# Side-chain recognition between a minibinder and a Ceratobasidiaceae effector

The target is an effector protein from the fungal family Ceratobasidiaceae.

Target sequence: MVTSPFALITTALAATTLVTANHNVSFKNNCGQKISPLIKNTANGVTYRGGALSTGGSSSSSVPENWPSGIILGLRSGDAAPDCPGCTRLECDFSTAGYKNCNLSRVSGYSIPMGFSWTSGSCKGAACKSPTCPPSDAWVPGVDDGSSLRFCNVANVGLQVTFCP

Starting minibinder, 65 residues: ESLLDKIFKAYGDDFVVVVQDRSDKKSPKINIYFLDSNSDLIAKIRIILDKKGKITVKEHLQKLK

Predicted starting complex, target first:
Amino acid sequence: MVTSPFALITTALAATTLVTANHNVSFKNNCGQKISPLIKNTANGVTYRGGALSTGGSSSSSVPENWPSGIILGLRSGDAAPDCPGCTRLECDFSTAGYKNCNLSRVSGYSIPMGFSWTSGSCKGAACKSPTCPPSDAWVPGVDDGSSLRFCNVANVGLQVTFCP
Amino acid sequence: ESLLDKIFKAYGDDFVVVVQDRSDKKSPKINIYFLDSNSDLIAKIRIILDKKGKITVKEHLQKLK
């Protein structure tokens, strides 16, 4: 017979999930070439170097609850790591009061189409599918009005990154 | 008319303010976002303190109702 005292201990251990609240980041490669995911921040702190994904391949990683100035890249064979000059970027900031924001960017250039969505359907994603995608899809040179930003206040929400969406 | 005056005129107090510390080793930086009730961006303010102690403020209004 299982007693209720151990059920209460189990309940208390479930409450510790707040200590392990990292945000899942999934990758899907739909490009016709191998793409290696990379996660870093602008201080050149690489936190994930993924292996090359073949077409149709998937992988995942995570980012911490507090993840300021984040950058997610999809490296082609021969792209320079970790900076990937000229590459399409996903830029994120998860550093304030439960709000998370991400935006695509082609300010540094455009290499491959990129898109993202949140694991919550209540939050909006975006995709930049051409080197001329509009400012509402990606941060573009000369436009700094925030039109590409996507905010999400859902706790523990994950990111779903697609190369060549 | 200031950015805040425009926002208060259009939305009253029906918006959320999100403040992000974006400081790096080069300079202190703050981003301020004004969000509507759907978490869509109304406006963005970026405040940067440079090495010489000068403050730069960049304001962008995305939308009014």

The site on the target combines aromatic and aliphatic side chains (Y99, L149 and F151) with polar ones (D93, T96, N101, K124 and N153) and an acidic loop running from D144 to S147. The binder meets it with four strands and neighboring loops. All structures and binding outcomes described here are computed, not measured. Each variant is compared with the working design, the best one up to that point.

## Q62L

Binder Q62 sits in a loop and rests against target S147. The predicted verdict is a greatly improved binder, and Q62L enters the working design. Leucine keeps the S147 contact, while binder K44 gains a hydrogen bond to the backbone of target D144. A nonpolar side chain may settle against this loop more readily than an amide, which must shed water to do so.

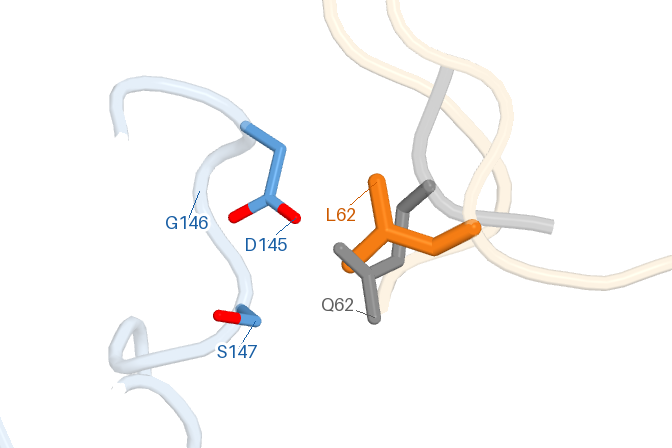
Q62L beside target D145, G146 and S147, with the old side chain gray, the new one orange and target residues blue. Throughout, dashed lines are the polar contacts of just the one model drawn; the discussion ignores those that don't recur across predictions.

## V18T + L35N + D40L

On the binder, V18 in strand 1 touches target T96 and Y99, L35 in strand 2 lies against target Y99 and F151, and loop residue D40 forms a salt bridge with target K124. I'd call this combination a heavy loser in predicted binding. The variant finds no reliable docking position. Both polar groups against the aromatic rings and the loss of a charge pair could contribute.

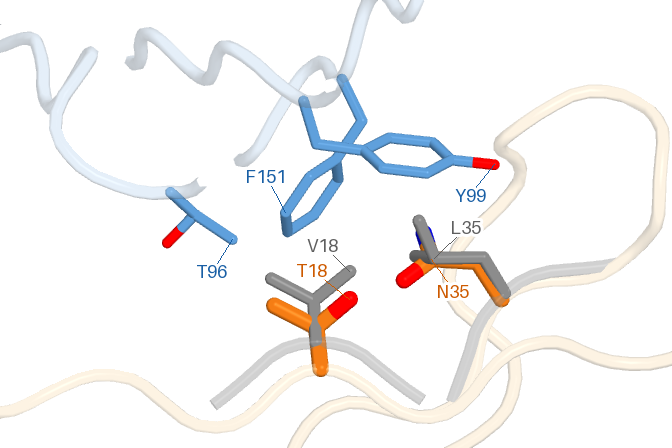
V18T and L35N, laid onto the earlier design's pose, near target T96, Y99 and F151.

## L35A + K44Q

Binder L35 spans target Y99 and F151, while K44 in binder strand 3 engages both the carboxylate and the backbone of target D144. The pair is predicted to weaken binding severely. No dependable bound arrangement emerges. Alanine is probably too short to cover the rings, and glutamine lacks lysine's charge, but their effects cannot be separated.

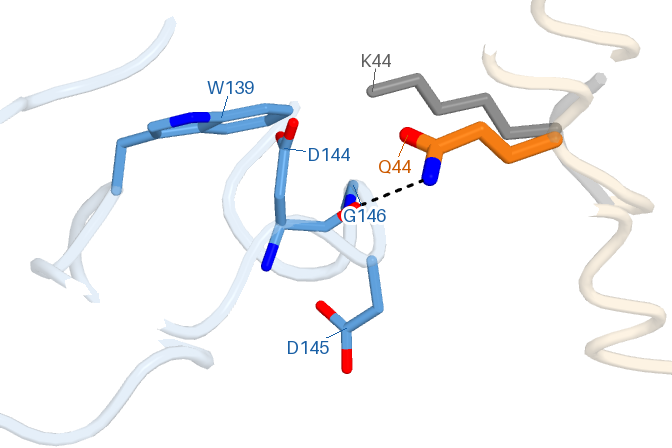
K44Q with target W139, D144, D145 and G146.

## Y33F + L35N + K44F

In binder strand 2, Y33 leans on target L149 and F151, and L35 on target Y99 and F151. Binder K44 holds target D144. The computed verdict is a badly impaired binder.

F33 keeps the tyrosine's partners, but N35 loses target Y99, and F44 trades the polar bonds to D144 for contact with target D145 and G146. The contacts cast more suspicion on positions 35 and 44, although neither substitution is isolated.

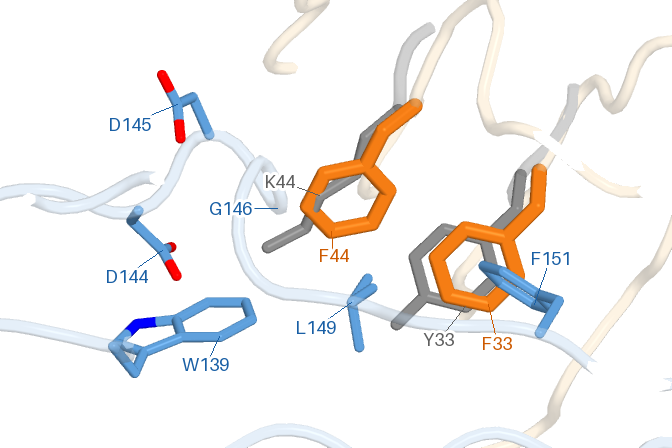
K44F and Y33F among target D144, D145, G146, L149 and F151.

## V19I + S27A + S39N

Binder V19, in strand 1, only grazes target T96. In the binder's loops, S27 has no lasting partner and S39 touches target F151. I'd call this set a predicted winner, and all three substitutions are carried forward.

N39 keeps the F151 contact and adds a hydrogen bond to target N153, while binder R22 regains the salt bridge to target D93 seen in the starting design. I19 and A27 remain peripheral. The longer reach of asparagine is a plausible explanation, but the gain belongs to the set.

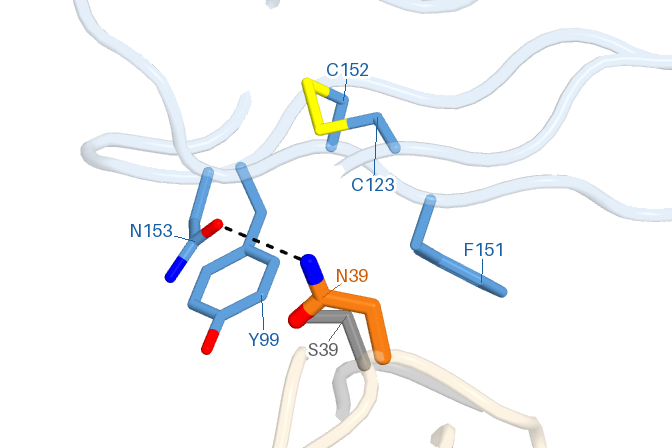
S39N near target Y99, F151 and N153.

## V16S + Y33A + K44A

Binder V16, in strand 1, meets target Y99, binder Y33 covers target L149 and F151, and binder K44 bonds to target D144. Together the substitutions sharply weaken modelled binding. The variant has no well-defined placement, perhaps because it gives up nonpolar surface and a link to the acidic loop at once.

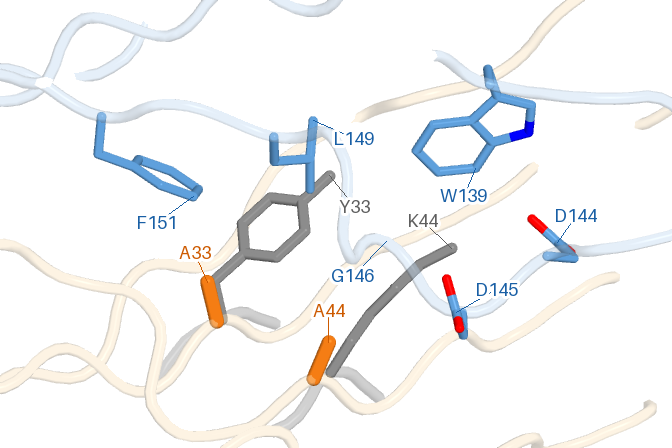
K44A and Y33A opposite target D144, G146, L149 and F151.

## L35W

The binder's L35 fits against target Y99 and F151. For tryptophan here, the predicted verdict is a greatly impaired binder. W35 contacts target L149 and F151 and leaves Y99. Its binder neighbors are disturbed too: Y33 loses target F151, V18 loses target T96, and N39 exchanges its hydrogen bond to target N153 for one to the backbone of target S122. Hydrophobicity alone seems insufficient, and the broad indole ring probably cannot fit where leucine does.

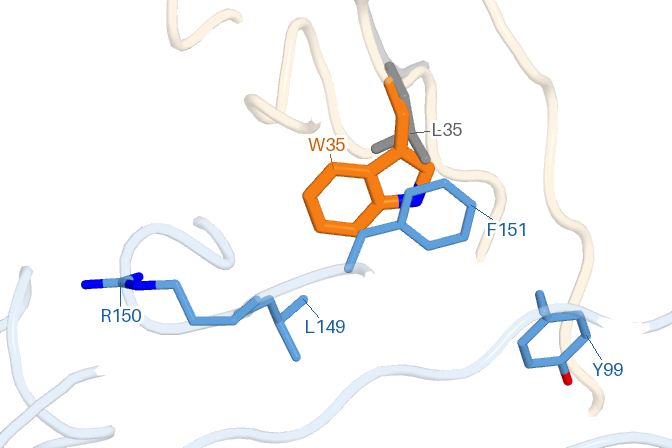
L35W with target Y99, L149, R150 and F151.

## N39D + K44H

Binder N39 touches target F151 and hydrogen-bonds to N153, while binder K44 pairs with target D144. I'd call this variant a loser for predicted binding. D39 turns to hydrogen-bond with target Y99, and H44 shifts to the backbone of target D145. Binder K58 and H60 form new bonds to D144, yet the rearranged network apparently does not repay what is lost.

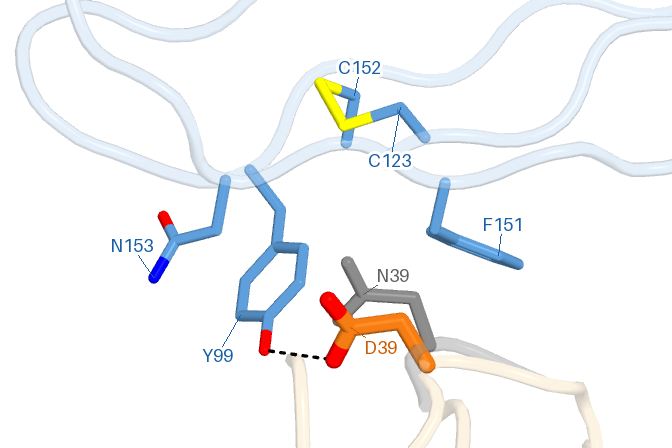
N39D beside target Y99, F151 and N153.

## H60F

H60, in binder strand 4, lies along target D144 and D145 and hydrogen-bonds to the D144 backbone. H60F has essentially no effect on predicted binding, and the working design keeps histidine. Phenylalanine preserves contact with both aspartates without the hydrogen bond, suggesting that a ring against this loop supplies much of what the position contributes.

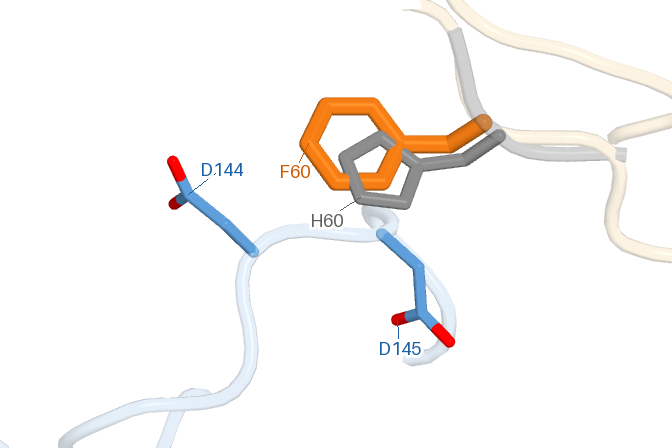
H60F against target D144 and D145.

## N39L + L62A

In the binder's loops, N39 engages target F151 and N153, and L62 rests on target S147. The modelled verdict is a severely impaired binder.

L39 spreads over target Y99, F151, C152 and N153, but its side chain cannot hydrogen-bond. A62 has no lasting contact, and binder K44 and H60 both lose their bonds to the backbone of target D144. Shortening position 62 may loosen the hold on the acidic loop, in addition to any cost at position 39.

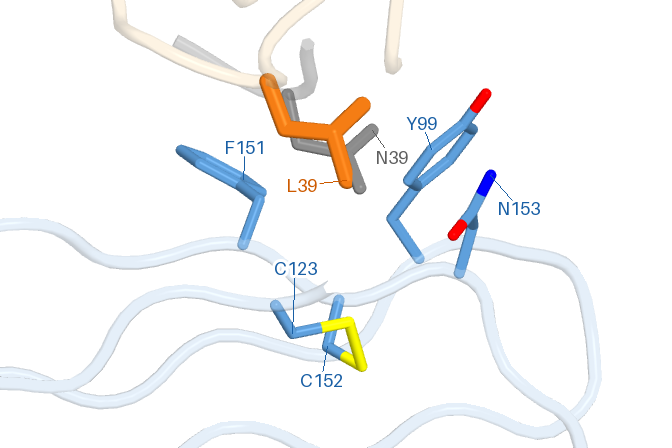
N39L among target Y99, F151, C152 and N153.

## Q20F

Q20, in binder strand 1, touches target D93 and hydrogen-bonds to target N101. I'd call Q20F neutral in predicted binding, and it is not adopted. The ring reaches target D93, T96, Y99, N101 and F151, and the backbone of binder I19 gains a hydrogen bond to T96. The wider contact may simply offset the loss of glutamine's bond and the cost of covering polar groups.

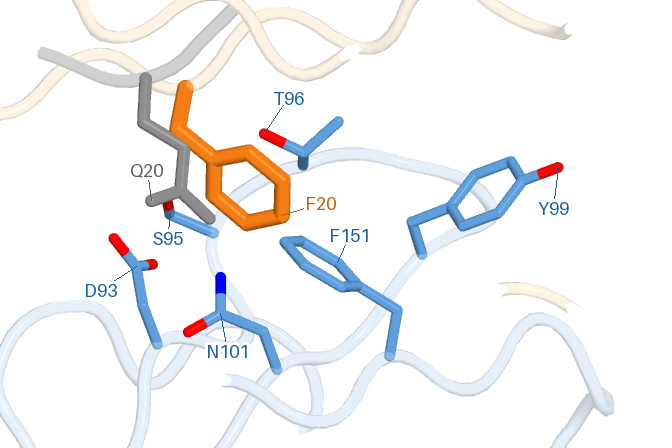
Q20F surrounded by target D93, T96, Y99, N101 and F151.

## K44E

Binder K44 offers its ammonium group to the side chain and backbone of target D144. K44E is predicted to weaken binding. Glutamate makes neither bond and only brushes target D144, D145, G146 and L149. The likely reason is that a carboxylate is repelled by the aspartates and cannot donate a hydrogen bond to the backbone.

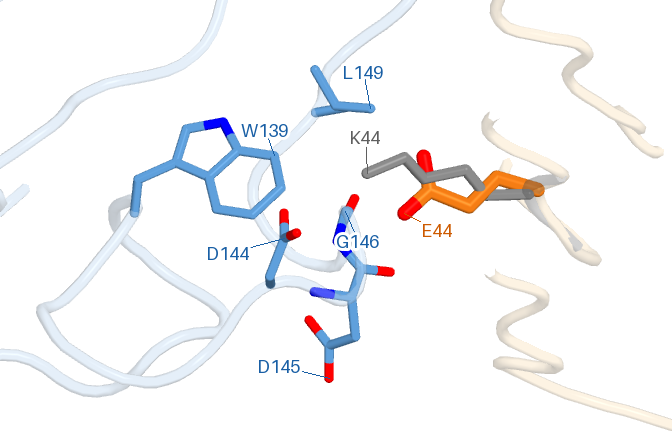
K44E facing target D144, D145, G146 and L149.

## N39L + D40E + R46Y

Binder N39 meets target F151 and N153. Binder D40 forms a salt bridge with target K124, as does R46, in binder strand 3, with target D144. The predicted verdict is an impaired binder.

E40 keeps its salt bridge, L39 again exchanges a hydrogen bond for broader packing, and Y46 touches D144 without pairing charges. Either lost polar interaction could account for the decline.

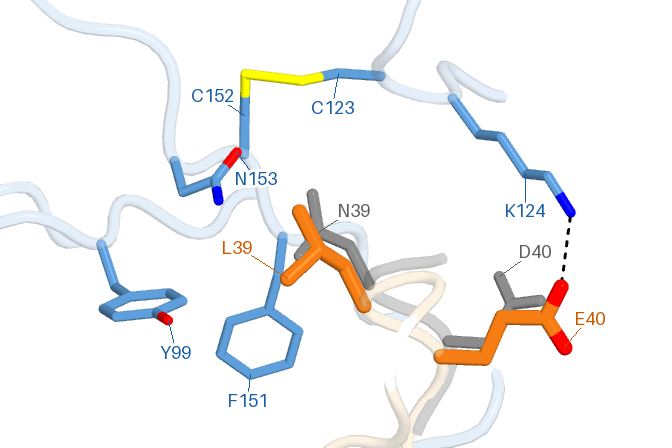
N39L and D40E near target Y99, K124, F151 and N153.

## R22K + H60Y

Binder loop residue R22 pairs with target D93, and binder H60 lies against target D144 and D145, bonding to the D144 backbone. I'd call the pair a winner in computed binding, and both join the working design.

K22 retains the salt bridge, Y60 rests on both aspartates without the hydrogen bond, and binder L62 now reaches target D145. Binder K44 and R46 lose their salt bridges to D144, so the contacts do not readily explain the gain. Neither substitution can be credited alone.

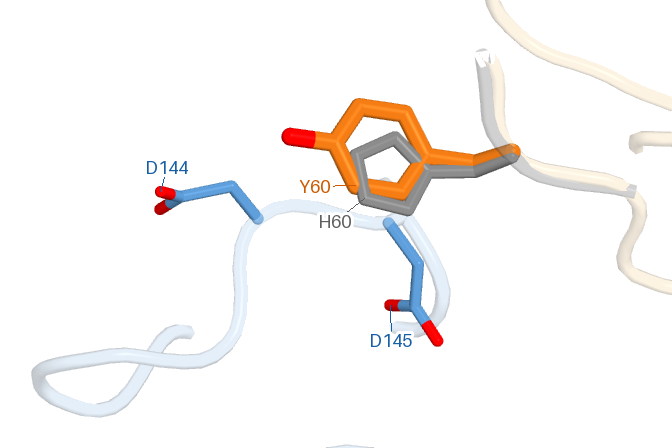
H60Y alongside target D144 and D145.

## V18A + Y60D

Binder V18 contacts target T96 and Y99, while binder Y60 covers target D144 and D145. These substitutions are expected to weaken binding. A18 scarcely reaches its former partners, and D60 keeps only D145, which binder L62 no longer touches. Reduced packing and a negative charge beside the acidic loop are both plausible causes.

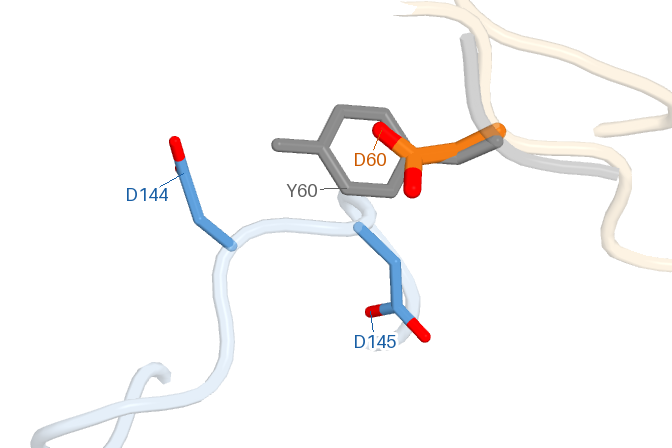
Y60D next to target D144 and D145.

## I19M + Y60V + L62Y

Binder I19 skims target T96. Along the acidic loop, binder Y60 meets target D144 and D145, and binder L62 meets target D145 and S147. The computed verdict is a greatly impaired binder.

M19 makes a backbone hydrogen bond to T96 and Y62 spreads across target D145 to S147, but V60 falls out of steady contact. Binder L41 loses target G146, and binder K44 trades its bond to the D144 backbone for a salt bridge. Moving the aromatic bulk from position 60 to 62 may spoil the fit to the loop.

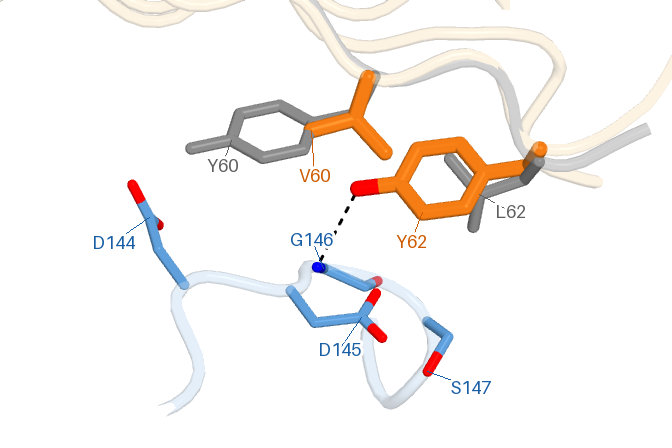
L62Y and Y60V along target D144, D145, G146 and S147.

## L35A + L62M

Binder L35 sits against target Y99 and F151, and binder L62 against target D145 and S147. I'd call this pair a predicted loser by a wide margin. No trustworthy bound structure results. Methionine's share is unknown, but the poor showing of every variant that replaces L35 points toward lost packing on the aromatic rings.

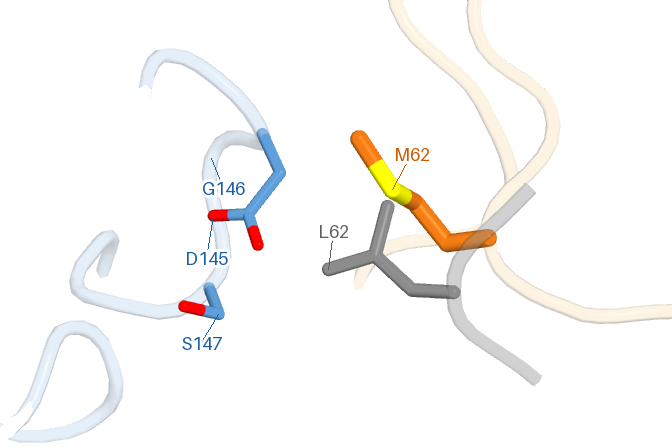
L62M near target D145, G146 and S147.

## The final design

The best design carries V19I + R22K + S27A + S39N + H60Y + Q62L. It is predicted to bind far better than the starting design, and its interface is modelled with confidence.

Final sequence: ESLLDKIFKAYGDDFVVVIQDKSDKKAPKINIYFLDSNNDLIAKIRIILDKKGKITVKEYLLKLK

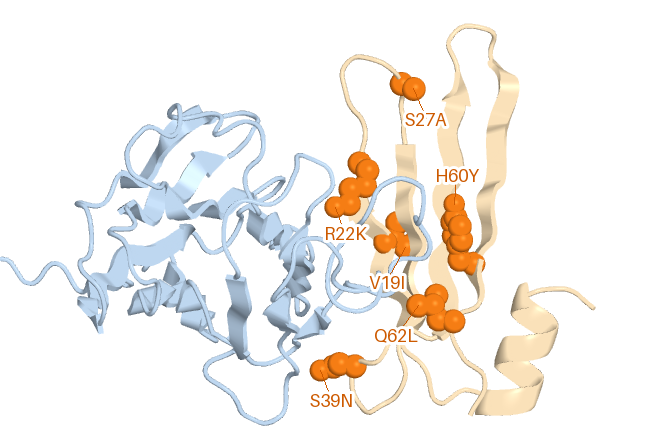
The final complex, with the target pale blue, the binder pale orange and side chains that differ from the start as orange spheres.

## What this target wants from a binder

The predictions favor a closely fitted nonpolar surface over target Y99, L149 and F151, supplied by binder V16, V18, Y33 and L35. The evidence is strongest for leucine at 35: tryptophan alone is very costly, as is every combination containing alanine or asparagine there.

Along the target's acidic loop, they favor a binder with lysine at 44 bonding to the D144 backbone, an aromatic ring at 60 and leucine at 62. Acidic side chains facing this loop, and small ones at 60 or 62, are best avoided, though among these only K44E is tested alone.

Around the edges, the favored design matches polar partners: binder K22 with target D93, binder D40 with target K124, and binder N39 with target N153. Binder position 20 accepts glutamine or phenylalanine about equally. Broader hydrophobic contact at 20 or 39 brings no predicted gain in the variants tried, so added surface alone is a poor reason to give up a hydrogen bond.